Researcher: The target is a DUF1573 domain-containing protein from Duncaniella, possibly just one domain of it.

Target sequence: STGLSELASDTLSETLPKVISNTNNIVDVDENIINLEKVQVGSSLHRDVLFSNIGNDTVFINKVVASCNCMELVFMEEYLKPNSDIKAILNYKADTIPESIEGTIHIFYKDFESPSVIQIKGLKIN

Starting minibinder: VVFYNPNNSLEFMEILFVQFMEYNAEKIREIRRRLAAGDEDESPEELLEEIEEILERMERFARMYEEFRRRHLQQ

A model of the two together, with the target as the first chain:
Amino acid sequence: STGLSELASDTLSETLPKVISNTNNIVDVDENIINLEKVQVGSSLHRDVLFSNIGNDTVFINKVVASCNCMELVFMEEYLKPNSDIKAILNYKADTIPESIEGTIHIFYKDFESPSVIQIKGLKIN
Amino acid sequence: VVFYNPNNSLEFMEILFVQFMEYNAEKIREIRRRLAAGDEDESPEELLEEIEEILERMERFARMYEEFRRRHLQQ
């Protein structure tokens, strides 16, 4: 791997708002746009997300970065074998403000510069 | 490697526990089907070792969940 400090600028450019990107050619995400639809203010919900390794090498999950602390993505395994799937669980915790939901989650893989990007949409309601 | 955030709510940790157990139980069922199929390219000993590794992960997660639950119910 190429030291993380040397890749910081590339990683940062990949963490900027990048709408609806499934451009990582080694890991496929079954839904790169997750519409939570209507979510009651003050409630929490969870949703399954499937990740598939479409490459030839085992891929290790390095870190997950969400655009706010209201959402979290937790993987059921630490790595993806070639041609295999793993499940992650999205947790979303709505505050009490009835407004639209807009967020992103970036998943970084060890020794790969391109993250997976998931866009989160929805509407918080009373 | 982190399967949980110690600052998670008890509700979310309960969801993670159930999902993790169901996910790994299905993995074990898949391996059992592969054992039953008898594919010559798959070593039964290696498949059984894979099951044991999954069981060990499930046991570790269960102990972590019990500790997490105990701490949150006490405070």

What is the site like?

Modeller: Its strands carry hydrophobic Val74, Phe75 and Ile89 alongside His46, Glu72, Lys87 and Asn91. An adjoining loop holds Met76, Glu77 and Glu78. All structures and outcomes here are computed predictions, untested by experiment.

Researcher: The starting design is our baseline. In its first helix, Phe12 contacts target Val74, Ile89 and Asn91, while Tyr23 rests against Met76, Glu77, Ile86 and Lys87 and hydrogen-bonds to Glu77. Does Phe12Trp/Tyr23Thr gain or lose affinity?

Modeller: It loses a great deal of predicted affinity, and has no reliable pose. Threonine probably cannot cover what tyrosine does, though tryptophan may contribute too.

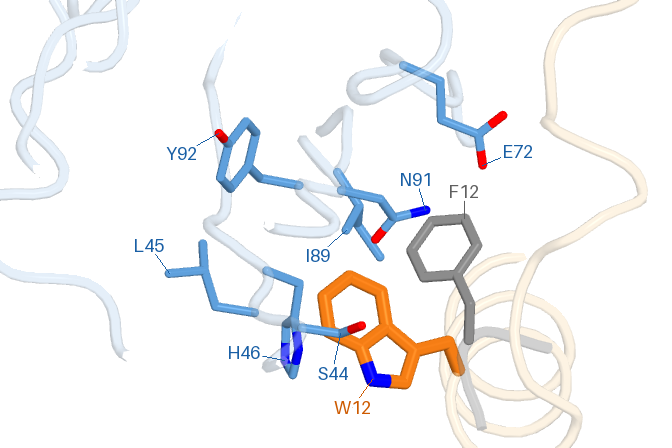
Phe12Trp near target His46, Ile89 and Asn91, with the old side chain gray, the new one orange and target residues blue. The close-ups each come from a single predicted structure, whose polar contacts are dashed; the discussion ignores those that don't recur across predictions.

Researcher: True or false: Phe12Trp/Tyr23Phe, at those same positions, binds less tightly than the baseline.

Modeller: True, predicted binding is weaker, and the pose is uncertain. The loss is smaller than with threonine, suggesting that a ring at binder position 23 helps.

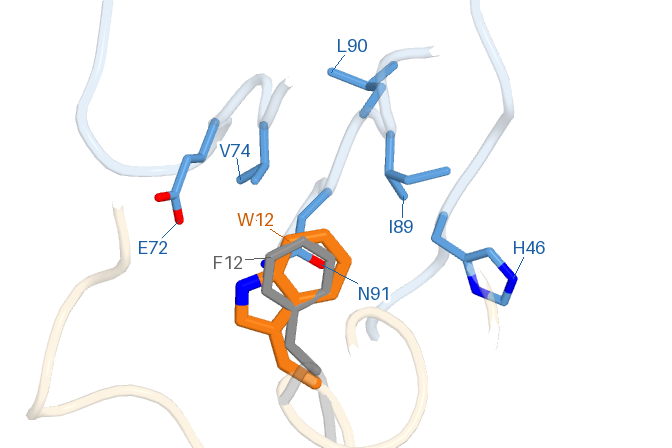
Phe12Trp laid onto the earlier pose, near target Val74, Ile89 and Asn91.

Researcher: Binder loop residue Phe3 lies against target Met76, Glu77 and Glu78. True or false: with Phe3Leu, it no longer binds as well.

Modeller: False; it is predicted to bind about as well. Leucine only grazes Val74, Phe75 and Met76, but binder Asn5 gains a hydrogen bond to Glu72, which may compensate.

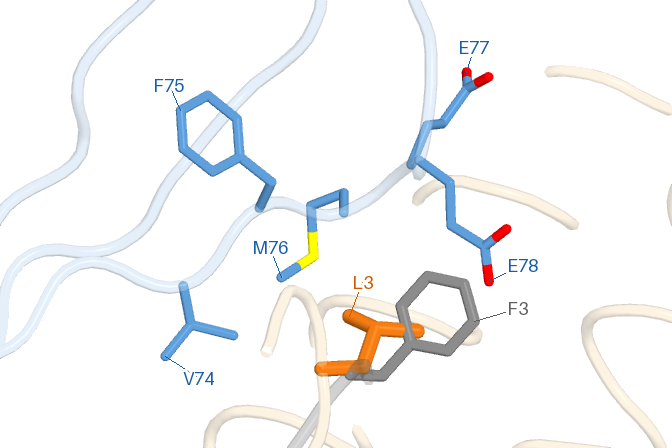
Phe3Leu near target Val74, Phe75 and Met76.

Researcher: Can Tyr23Gln, replacing the binder's ring beside Met76 and Glu77, out-bind the baseline?

Modeller: No, it falls far short in the prediction, with no dependable pose. Glutamine can hydrogen-bond, so the missing ingredient is probably tyrosine's broad, flat surface.

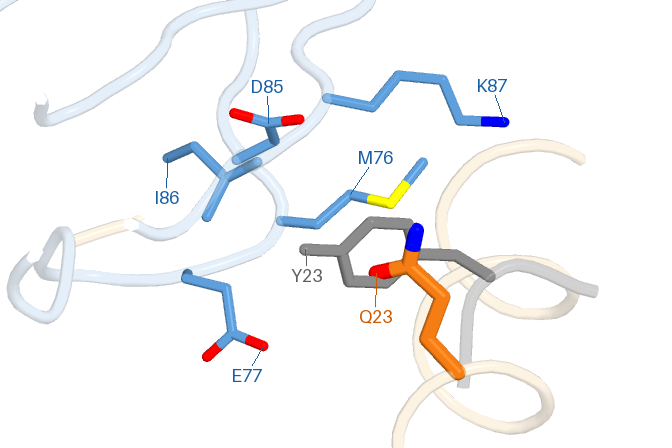
Tyr23Gln near target Met76, Glu77 and Lys87.

Researcher: Leu16, in the binder's first helix, contacts target Val74 and Ile89; Arg57, in the second, brushes Glu77. Does Leu16Met/Arg57Phe improve recognition?

Modeller: No, predicted recognition worsens, and the placement is uncertain. Either flexible methionine fits less snugly or the acidic loop misses arginine; this pair cannot tell us which.

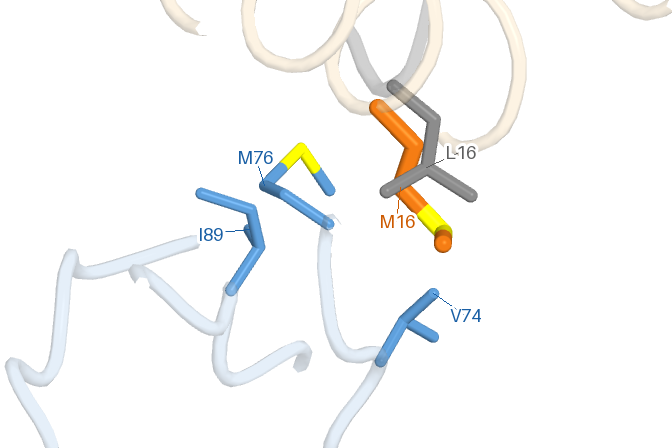
Leu16Met laid onto the earlier pose, near target Val74, Met76 and Ile89.

Researcher: So if I introduce Leu16Gln/Tyr23Glu, at the binder's contacts with Val74 and Ile89 and with Met76 and Glu77, does binding go down?

Modeller: Yes, predicted binding drops steeply, leaving no trustworthy pose. Plausibly, glutamine is too polar for the hydrophobic patch, and glutamate both removes the ring and repels target Glu77.

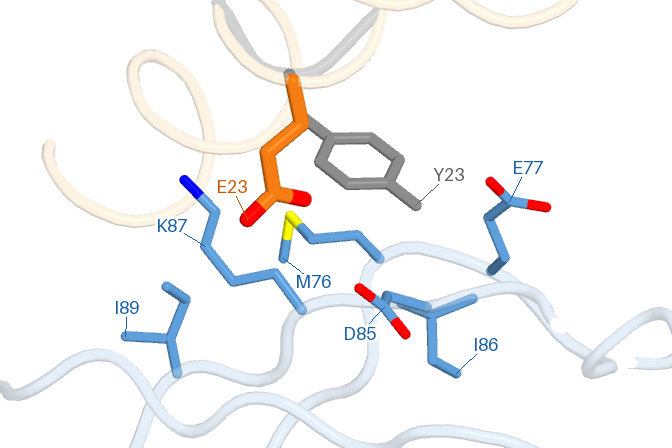
Tyr23Glu laid onto the earlier pose, near target Met76, Glu77 and Lys87.

Researcher: Binder loop residue Asn8 just reaches target Glu72. Does Asn8Arg gain or lose affinity?

Modeller: It gains predicted affinity and becomes the baseline. Arginine forms a salt bridge with Glu72, and binder Asn5 hydrogen-bonds there too. The longer, positive side chain seems to suit that acid.

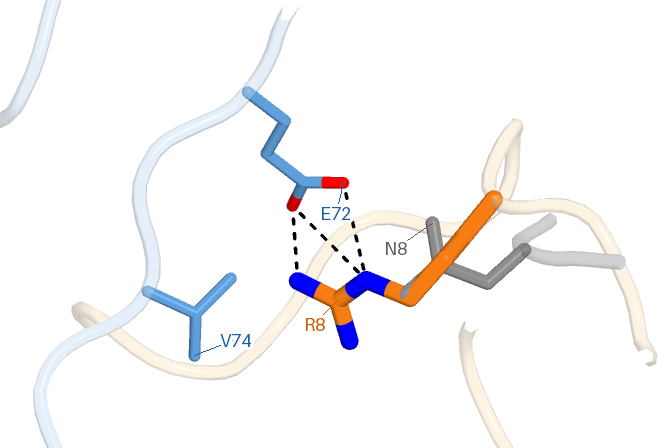
Asn8Arg near target Glu72 and Val74.

Researcher: Besides that Asn5 bond to Glu72, the binder has first-helix Phe20 against target Met76. True or false: Asn5Gln/Phe20Glu binds less tightly.

Modeller: True, far less tightly by prediction, with no credible pose. A charge against hydrophobic Met76 is a likely cost, but the longer glutamine could also spoil the hydrogen bond.

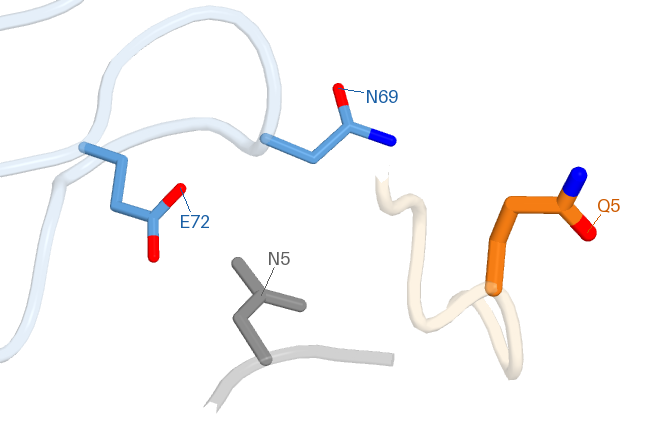
Asn5Gln laid onto the earlier pose, near target Asn69 and Glu72.

Researcher: Binder Phe3 now skims Val74 and Phe75, while Arg8 pairs with Glu72. True or false: with Phe3Tyr/Arg8Lys, it no longer binds as well.

Modeller: True, it is expected to bind less well. Lysine keeps the salt bridge, but tyrosine only brushes Glu72 and the Asn5 hydrogen bond disappears. Charge pairing alone apparently cannot preserve this loop's fit.

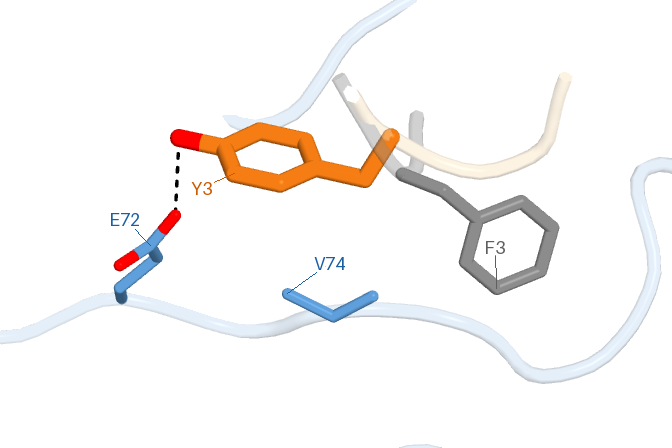
Phe3Tyr near target Glu72 and Val74, with the old binder laid onto the new pose.

Researcher: Binder Phe12 and Leu16 share target Val74 and Ile89, and Phe12 also meets Asn91. Can Phe12Tyr/Leu16Met out-bind the baseline?

Modeller: No, the prediction falls short. Methionine keeps leucine's partners, while tyrosine hydrogen-bonds to Glu72 and Asn91 but leaves Val74 and Ile89. Binder Tyr23 and Asn24 gain bonds to the target backbone, and Gln19 loses its bond to Lys87. The new polar contacts may not repay the lost packing.

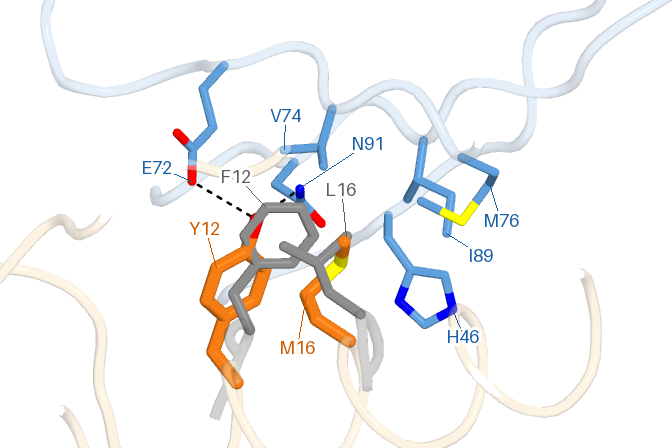
Phe12Tyr/Leu16Met near target Glu72, Val74, Ile89 and Asn91.

Researcher: In this baseline, binder Arg57 hydrogen-bonds to the backbone of target Met76. Does Arg57Phe improve recognition?

Modeller: No, predicted recognition worsens sharply, and no pose is convincing. Phenylalanine offers neither a hydrogen-bond donor nor a positive charge, both probably useful beside Glu77 and Glu78.

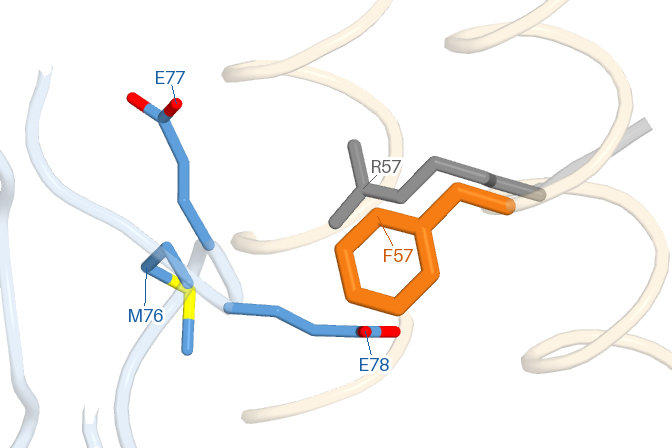
Arg57Phe near target Met76, Glu77 and Glu78.

Researcher: Binder loop residue Val2 grazes Val74 and Phe75, and first-helix Ile15 contacts His46. If I introduce Val2Asp/Ile15Phe, does binding go down?

Modeller: No, predicted binding goes up, and both changes enter the baseline. Aspartate makes no lasting contact, while phenylalanine spans His46 and Ile89, perhaps filling space that isoleucine cannot. Binder Tyr23 gains a hydrogen bond to the Lys87 backbone, though Phe12 leaves Val74.

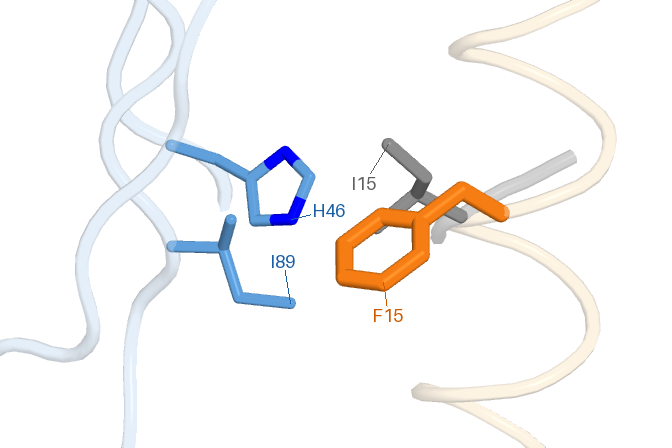
Ile15Phe near target His46 and Ile89.

Researcher: In the binder's loop, Phe3 lightly touches Val74, Phe75 and Glu78, and Asn7 brushes Lys93. Does Phe3Trp/Asn7Ser gain or lose affinity?

Modeller: It gains a lot of predicted affinity and becomes the baseline. Tryptophan lies against Glu78 and hydrogen-bonds to the Phe75 backbone, serine still only brushes Lys93, and binder Arg57 settles against Glu77. A large ring with a donor may anchor the loop, though serine's share is unknown.

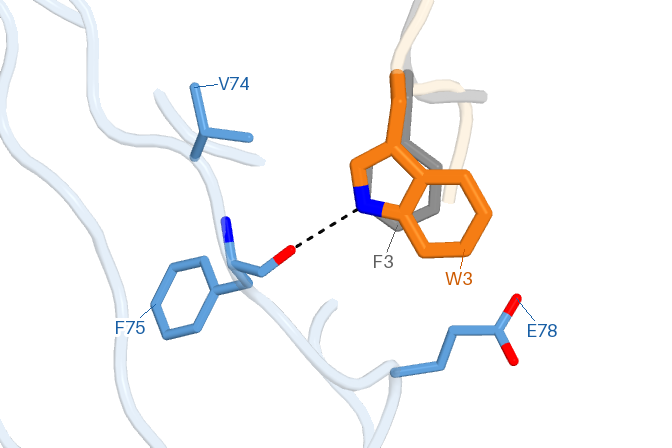
Phe3Trp near target Val74, Phe75 and Glu78.

Researcher: True or false: Phe15Ile, undoing the binder's ring on His46 and Ile89, binds less tightly.

Modeller: True, predicted binding weakens. Isoleucine reaches only His46, and although binder Leu16 picks up Ile89, Tyr23 loses its bond to the Lys87 backbone. This isolates Phe15 as helpful, probably through its greater reach.

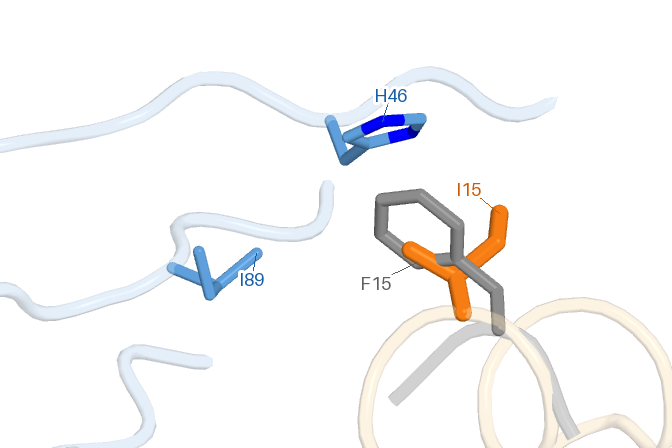
Phe15Ile near target His46 and Ile89.

Researcher: Binder Arg8 rests against Glu72 and salt-bridges it; Asp41, in a loop, has no regular target partner. True or false: with Arg8Met/Asp41Gly, it no longer binds as well.

Modeller: False; predicted binding is about equal, so the baseline stays. Methionine still lies against Glu72, and glycine remains out of contact. Binder Phe12 gains contact with His46 and Glu72, and Arg57 a salt bridge to Glu78. These may offset the lost charge, or length may matter as much at position 8.

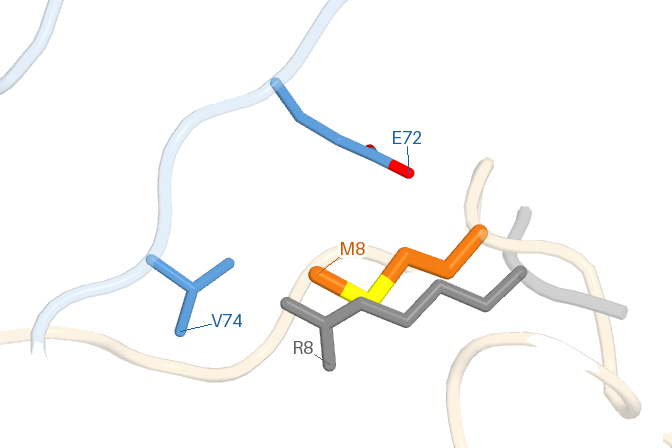
Arg8Met near target Glu72 and Val74.

Researcher: In the binder's opening loop, Val1 contacts Glu78, while Tyr4 has no consistent target contact. Can Val1Met/Tyr4Met out-bind the baseline?

Modeller: No, it is predicted to fall far short. Met1 lies against Phe75 instead, and Met4 stays out of contact. Binder Phe12 and Leu16 gain some packing, but Trp3, Tyr23 and Asn24 lose their hydrogen bonds to the target backbone. The binder may be seated differently; the contacts do not reveal which change is responsible.

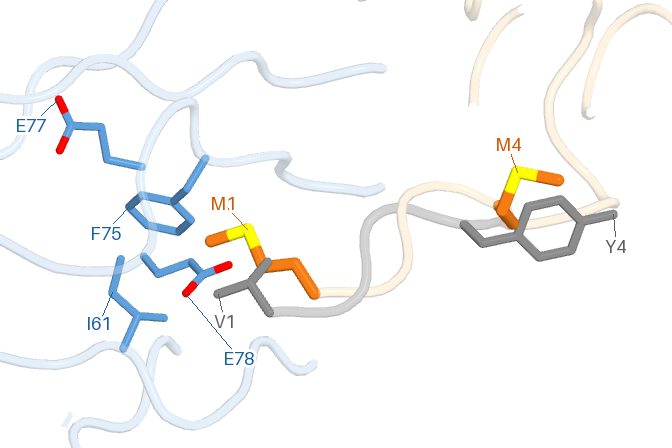
Val1Met/Tyr4Met near target Phe75, Glu77 and Glu78.

Researcher: Which design comes out best overall?

Modeller: The one carrying Val2Asp/Phe3Trp/Asn7Ser/Asn8Arg/Ile15Phe. It is predicted to bind far better than the start, with a confidently modelled interface.

Final sequence: VDWYNPSRSLEFMEFLFVQFMEYNAEKIREIRRRLAAGDEDESPEELLEEIEEILERMERFARMYEEFRRRHLQQ

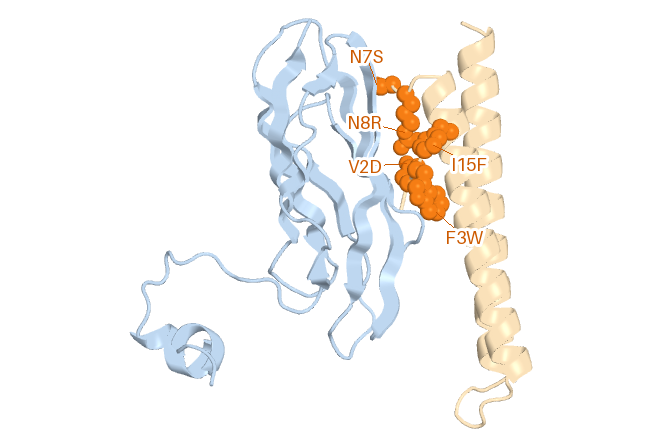
The final complex, with the target pale blue, the binder pale orange and side chains that differ from the start as orange spheres.

Researcher: What does this target want from a binder?

Modeller: The predictions favor a hydrophobic, largely aromatic face on the binder's first helix: Phe12 and Phe15 around target Ile89, Leu16 on Val74, and Phe20 and Tyr23 on Met76. Hydrogen bonds from binder Trp3, Tyr23 and Asn24 to the target backbone accompany the best design.

Around that core, they favor partners for the target's acids: Asn5 and a long side chain such as Arg8 at Glu72, Lys27 and Arg57 at Glu77, and Arg60 at Glu78, although Lys27 and Arg60 are never varied.

They argue against losing the ring at binder position 23, putting phenylalanine at 57, or shrinking Phe15 to isoleucine. On the evidence of paired changes only, they also discourage polar residues at 16 and 20, tryptophan or tyrosine at 12, and methionines at 1 and 4.